# Substitutions at the interface between a nanobody and pantoate–β-alanine ligase

The surface covered by the binder consisted mainly of β-strands and an adjoining loop, with aliphatic side chains lying among charged and polar ones. It belonged to the target, pantoate–β-alanine ligase (AMP-forming) from Gammaproteobacteria, and the binder was a 124-residue nanobody (VHH).

Target sequence: MNNRTAEQRKIAPGLYKVLSSIADKLQAGERDLDEIIAIAGQELNEKGFRADDIQIRDADTLLEVSENSKRAVILVAAWLGDARLIDNKMVELA

Starting binder sequence: EVQLVESGGGVVQPGGSLRLSCAASGFSLSGFFLYWYRQAAGIERELIASINLYGGADYVDSVKGRFTISRDNSENTMYLQMNSLRAEDTGLYYCTALDARSLASESIELYPYWGQGTLVTVSS

A model of the two together, with the target as the first chain:
Amino acid sequence: MNNRTAEQRKIAPGLYKVLSSIADKLQAGERDLDEIIAIAGQELNEKGFRADDIQIRDADTLLEVSENSKRAVILVAAWLGDARLIDNKMVELA
Amino acid sequence: EVQLVESGGGVVQPGGSLRLSCAASGFSLSGFFLYWYRQAAGIERELIASINLYGGADYVDSVKGRFTISRDNSENTMYLQMNSLRAEDTGLYYCTALDARSLASESIELYPYWGQGTLVTVSS
């Protein structure tokens, strides 16, 4: 189990970095989700990925983020060559 | 029939440990993001732990270092190991699964599957 996680992080470190960048923006209070997602897609492309989908959702409901949301989950799918890579990251909102 | 069933709850003293299980039937967990939630009396349900398809995990600060989420796709089951339990950990614990294959489909709403919950009581 642990070896699988470590190997996936080695394969797609750029994906995790983009997830962390989104999380940092949300923690800093940014809430223009369309802009955050657009920037993240550009970051993925610059790292050699082809962005497939990026979503930010309310972590407690798994529905759209609202002004009352306390936590978000970030969901990313991107291609690196023929490999489709998927990851997520949870973040508490200020 | 698609179901998630939580188990492993019980009564435990502060400082104790419990291991929760979330077993899926009617579908395979291998393609899903998996989450643990808890709900204390009079409080809204809160996300406490998540695990991706590859075993990477995230936790809220209140449980980080004490709880460990894991998945075993061959048993079609997710687990939550809870150590150093505190009175504030008392509550109903739910698991849920979100279909990661739907992530790339703009035309499909993502609907999580929810379990019924398992009760954890931490008291002296």

All structures and changes in binding were computational predictions, and none was checked by experiment. Residues were numbered sequentially along each chain, without an antibody numbering scheme. Each round was compared with the baseline, the best design up to that point.

## Binder loops around target I86

Round 1 tested F33L/L98I. In CDR1, F33 lay against target L75, I86, D87 and N88, while L98 in CDR3 touched target L75. Modelled binding rose relative to the starting design, and the variant became the baseline. L33 kept only the I86 contact, I98 met target L62, and the backbone of binder A100 gained a hydrogen bond to target R84, although binder Y54 and V60 lost some contacts. The aliphatic pair may have let the loops settle more favorably, but neither substitution was tested alone.

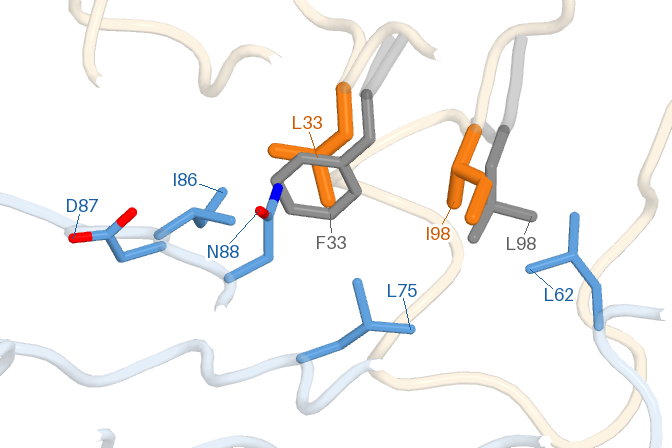
F33L/L98I beside target L62, L75, I86, D87 and N88, with old side chains in gray, new ones in orange and target residues in blue. These views use one predicted model apiece and draw its polar contacts as dashes; the discussion ignores those that don't recur across predictions.

Round 2 tested Y54V in CDR2, where the tyrosine touched target R4 and hydrogen-bonded to the backbone of target I86. The computed verdict was a greatly impaired binder, and the baseline was kept. The variant could not be placed reliably on the target, possibly because valine had neither the reach nor the hydroxyl for that bond.

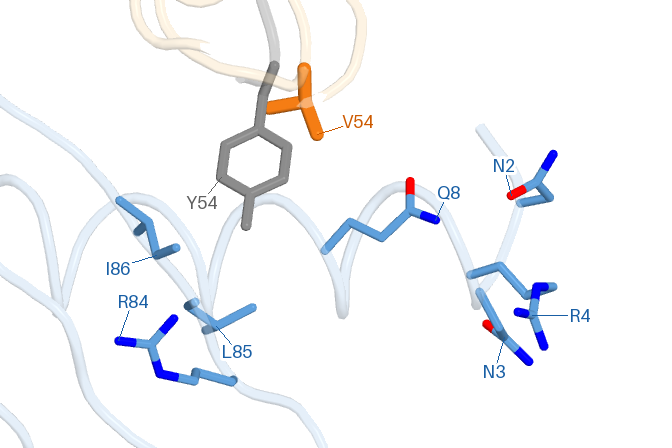
Y54V with nearby target residues, including R4, Q8 and I86.

## CDR3 and neighboring loops on the target strands

Round 3 introduced L103I at a CDR3 leucine that rested on target L75. The interface was predicted to become stronger, and the substitution was carried forward. I103 retained L75, added target D53 and A77, and formed a backbone hydrogen bond to target R84. Because the two residues are isomers, the gain probably came from shape, with β-branching suiting this patch of sheet.

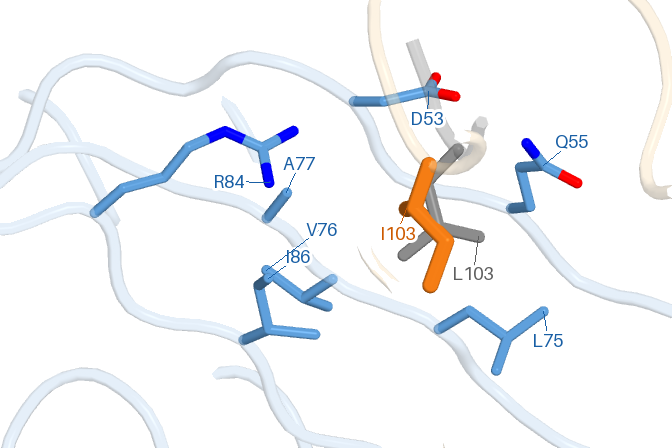
L103I among target D53, L75, A77 and R84.

Round 4 tested L33N/S105Y. Binder L33 touched target I86, and the backbone of S105 hydrogen-bonded to target D52. The variant was expected to bind far less avidly and was set aside. No dependable complex emerged. A polar amide beside a hydrophobic side chain, or a bulky ring in place of serine, could have been responsible.

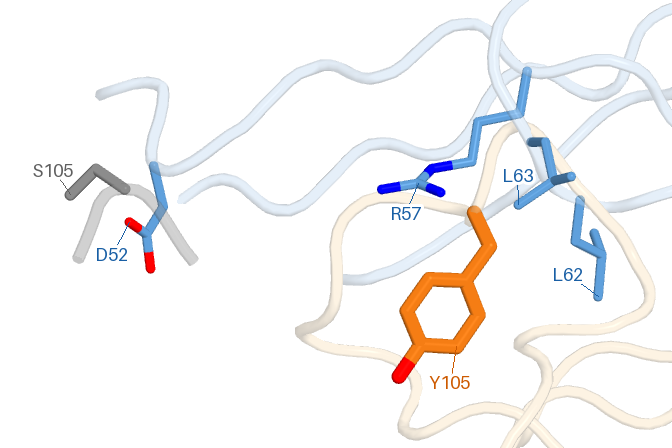
S105Y near target D52, R57 and L62, with the variant overlaid on the earlier design's pose.

Round 5 made I103F/L110T in CDR3, where I103 contacted target D53, L75, A77 and R84, and L110 lay along target R57. The pair weakened predicted binding and was not retained. In a shifted pose, F103 additionally reached target Q55, V76 and I86, and its backbone bond moved from R84 to R57, while T110 made no stable contact. The broader packing did not yield a net gain, perhaps because the ring displaced the loop or because the leucine was missed.

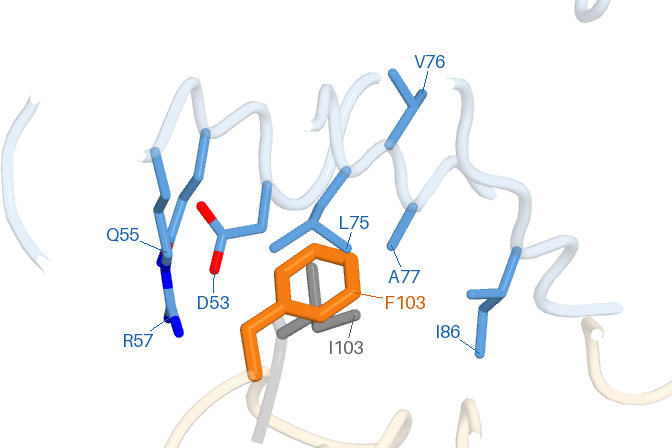
I103F among target Q55, R57, L75, V76 and I86.

Round 6 examined N52Y/A100V. Binder N52 hydrogen-bonded to target D87, and A100 touched target I86 while its backbone bonded to target R84. In the model this form performed worse than the baseline, which stood. The binder shifted, with Y52 meeting target Y16 and bonding to target K89, and V100 keeping only I86. New contacts elsewhere, including a salt bridge from binder D58 to target K89, apparently did not offset the lost bonds to D87 and R84.

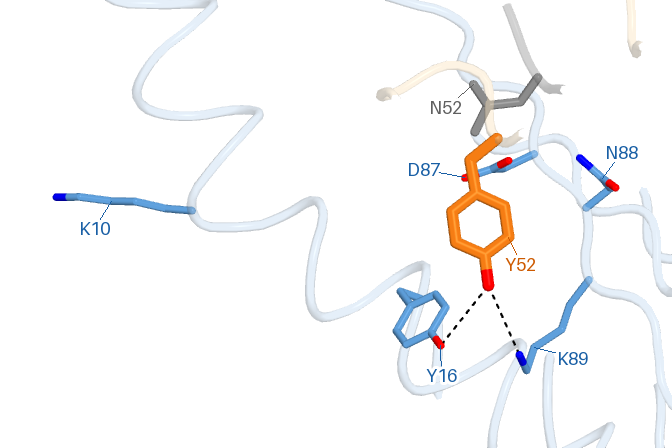
N52Y beside target Y16, D87 and K89.

Round 7 tested T96L/I103H. Binder T96 only grazed target L62, whereas I103 occupied the patch at target D53, L75 and A77. Modelled binding fell steeply, and the baseline was unchanged. L96 remained marginal and H103 held no persistent contact, although the backbone of binder I108 gained bonds to target D53 and Q55. A polar imidazole on a largely aliphatic patch was the likelier cause, though the substitutions were not separated.

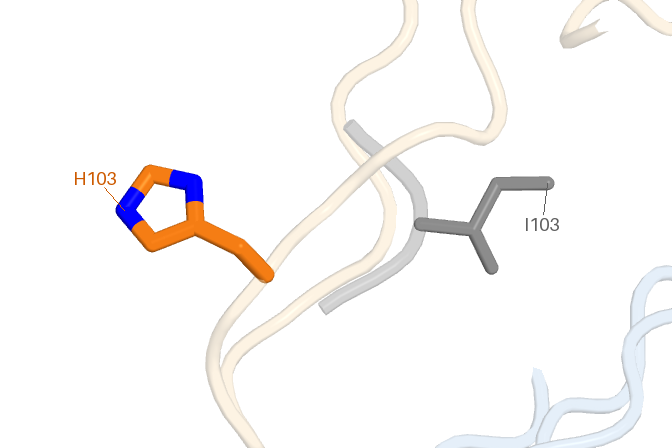
I103H, with the old binder overlaid on the new pose and no target residue close enough to be drawn.

Round 8 made the single substitution L110Y at the leucine lying against target R57. The predicted verdict was a severely impaired binder, so leucine stayed. Y110 contacted target L62 instead, which suggested that the larger, flat ring could not take the leucine's place along the arginine side chain.

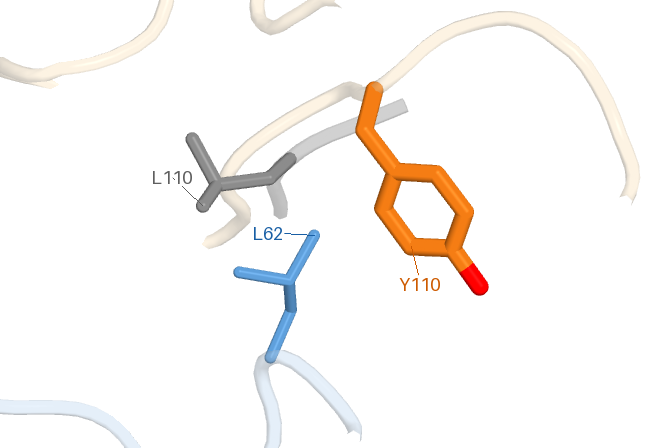
L110Y beside target L62, with the old binder overlaid on the new pose.

## The target strand from I86 to M90 and adjacent patches

Round 9 combined Y54V/I98V. In this baseline, Y54 touched target R9 and K10 and bonded to the backbone of target I86, while I98 rested on target L62. The interface was predicted to become much weaker, and the pair was dropped. No binding mode could be assigned with confidence. Given round 2, Y54V alone may have been enough to cause this.

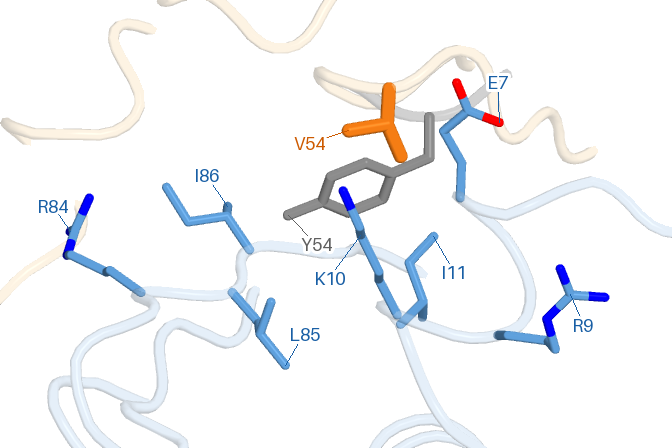
Y54V among target R9, K10, L85 and I86.

Round 10 tested D58W/S105H. Binder D58 lay against target M90 and hydrogen-bonded to its backbone, and S105 made a backbone bond to target D52. The binder was expected to hold the target far less avidly, and the baseline remained. The geometry of the complex was uncertain. Tryptophan could not have replaced the carboxylate as a hydrogen-bond acceptor, though histidine may also have disturbed CDR3.

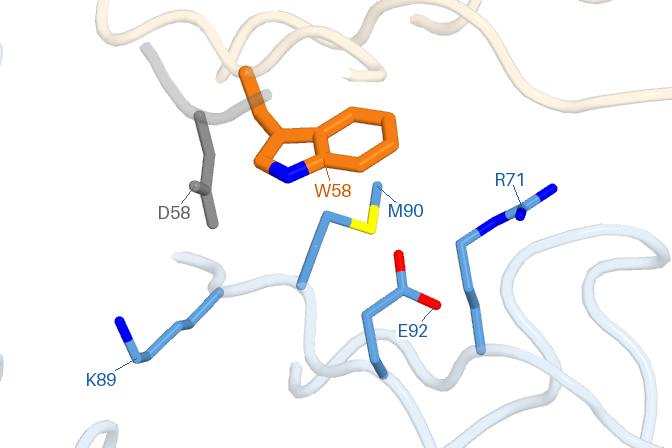
D58W near target R71, K89, M90 and E92.

Round 11 introduced D58R/L110G at the residues contacting target M90 and R57, respectively. The substitutions sharply weakened computed binding and were discarded. The model found no reliable arrangement for the two proteins. Arginine reversed the charge near target K89, and glycine removed a packing side chain while adding flexibility, so either could have contributed.

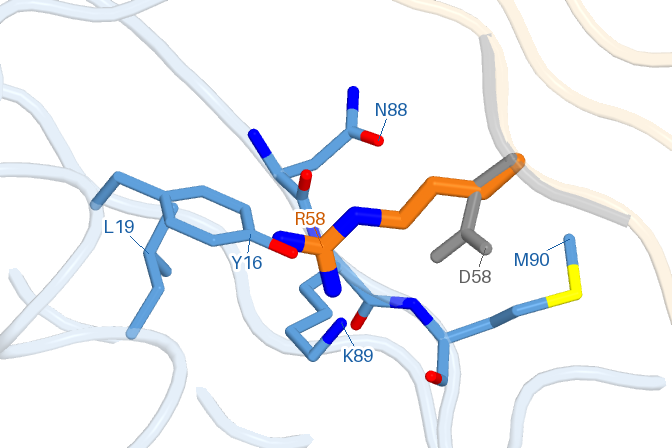
D58R near target N88, K89 and M90, with the variant overlaid on the earlier design's pose.

Round 12 examined L33S/N52E, where L33 touched target I86 and N52 bonded to target D87. This form was predicted to perform far worse than the baseline and was not kept. Its position on the target was unresolved. Glutamate would plausibly have been repelled by D87, and serine offered little hydrophobic surface.

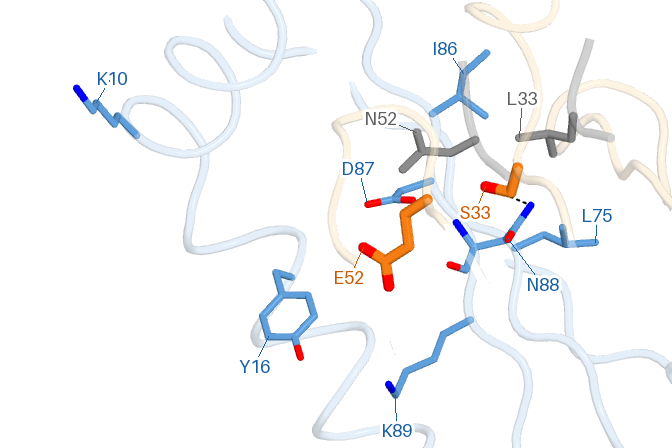
L33S/N52E beside target L75, I86, D87 and N88.

Round 13 tested Y35Q/I103Y. Binder Y35 hydrogen-bonded to target N88, and I103 sat on target D53, L75 and A77. Modelled binding dropped far below that of the baseline, which was retained. No trustworthy pose was obtained. Glutamine may have fallen short of N88, or tyrosine may have crowded the patch that accommodated isoleucine.

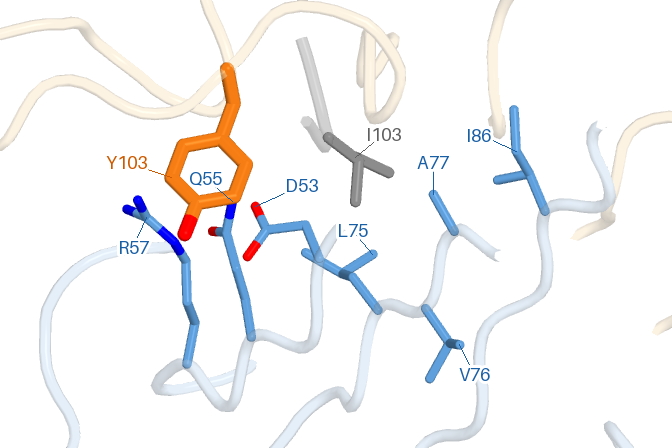
I103Y near target D53, Q55, L75 and A77, with the variant overlaid on the earlier design's pose.

Round 14 made Y54F at the tyrosine that touched target R9 and K10 and bonded to the backbone of target I86. The computed verdict was a greatly impaired binder, and tyrosine stayed. The variant had no well-defined placement. Since only the hydroxyl had been removed, its hydrogen bond was the probable requirement, consistent with the result for valine.

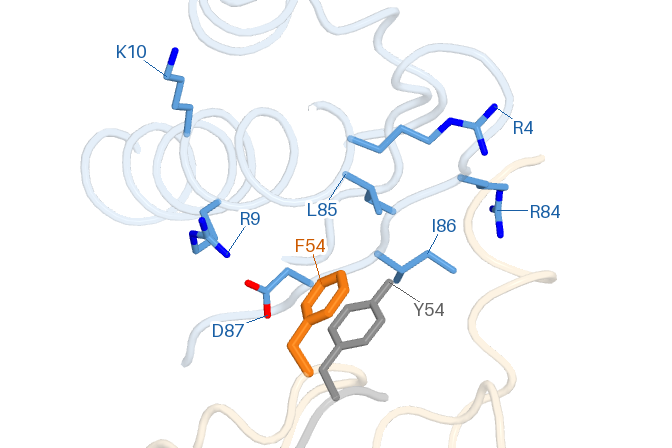
Y54F among target R9, K10, I86 and D87.

## Contacts with target L62 and the strand from D52 to R57

Round 15 tested I98V alone, at the CDR3 residue resting on target L62. The interface was predicted to become much weaker, so isoleucine was kept. V98 scarcely reached L62, and a new backbone bond from binder S105 to target D53 apparently did not compensate. One carbon fewer seemed to leave the side chain too short to pack.

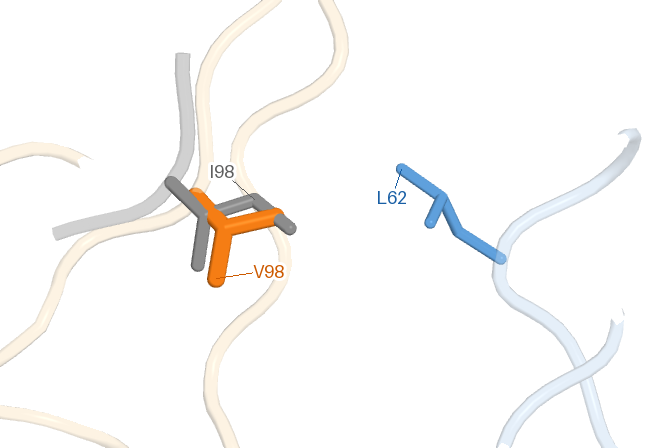
I98V beside target L62.

Round 16 combined L53I/S105L. Binder L53 touched target I86, and the S105 backbone bonded to target D52. The variant was expected to bind much less avidly and was not carried forward. I53 had no lasting contact, and L105 lost the D52 bond and merely brushed target R84. Either loss could have explained the result. Binder L33 also moved from target I86 to N88.

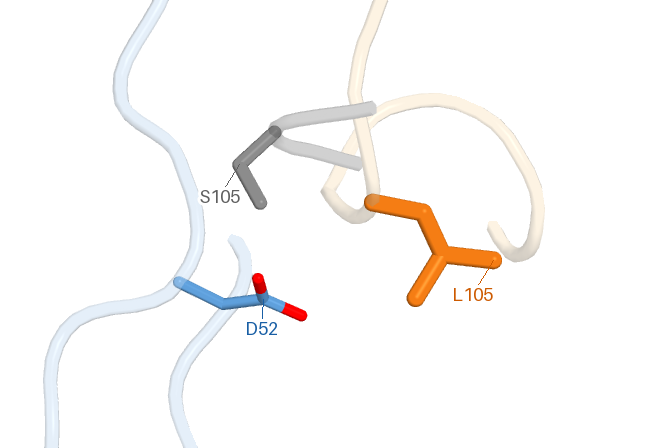
S105L near target D52, with the old binder overlaid on the new pose.

Round 17 tested A104T/I108S in CDR3. The A104 backbone bonded to target D53, and I108 only skimmed target R57. The pair strengthened predicted binding and entered the baseline. T104 kept the D53 bond, and S108 formed a backbone bond to R57. Binder S105 gained a bond to the backbone of target D52, L110 reached target L75, and L33 moved from target I86 to N88. The small polar residues may have helped the loop lie along the strand, although their contributions were not separated.

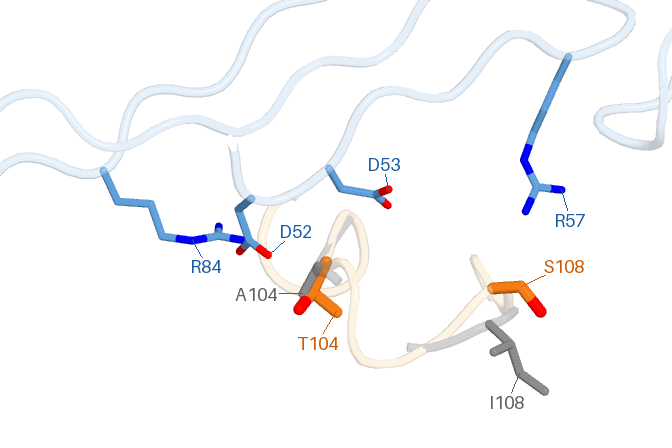
A104T/I108S beside target D52, D53, R57 and R84.

## The interface as a whole

The best design carried F33L/L98I/L103I/A104T/I108S. It ranked far above the start in predicted binding, and its interface was modelled with confidence.

Final binder sequence: EVQLVESGGGVVQPGGSLRLSCAASGFSLSGFLLYWYRQAAGIERELIASINLYGGADYVDSVKGRFTISRDNSENTMYLQMNSLRAEDTGLYYCTAIDARSITSESSELYPYWGQGTLVTVSS

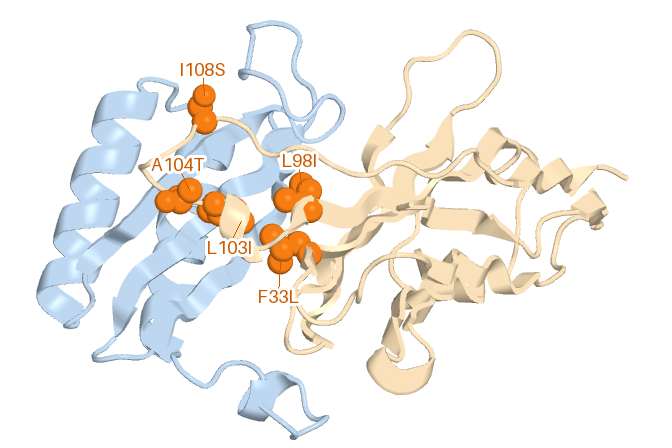
The whole final complex, with the target in pale blue, the binder in pale orange and side chains that differ from the start as orange spheres.

The predictions favored closely fitting aliphatic side chains in CDR3: I98 against target L62, I103 on target L75 and A77, and L110 along target R57. They also favored tyrosine at binder position 54, with its hydroxyl directed at the backbone of target I86. Single substitutions supported each of these four preferences.

Paired substitutions pointed less firmly to leucine at binder position 33, to small polar residues at 104, 105 and 108, and to keeping the hydrogen bonds from binder Y35, N52 and D58 to target N88, D87 and M90, respectively. The framework contacts with target A59, D60 and L62 went untested.

The model disfavored removing the hydroxyl at binder position 54, shortening the side chain at 98 and placing tyrosine at 110. Variants with rings at 103, bulky residues at 105, polar residues at 33, or like charges brought near target D87 or K89 also ranked lower, though always alongside a second substitution. Overall, the predictions favored exact side-chain fit and preserved hydrogen bonds over added bulk.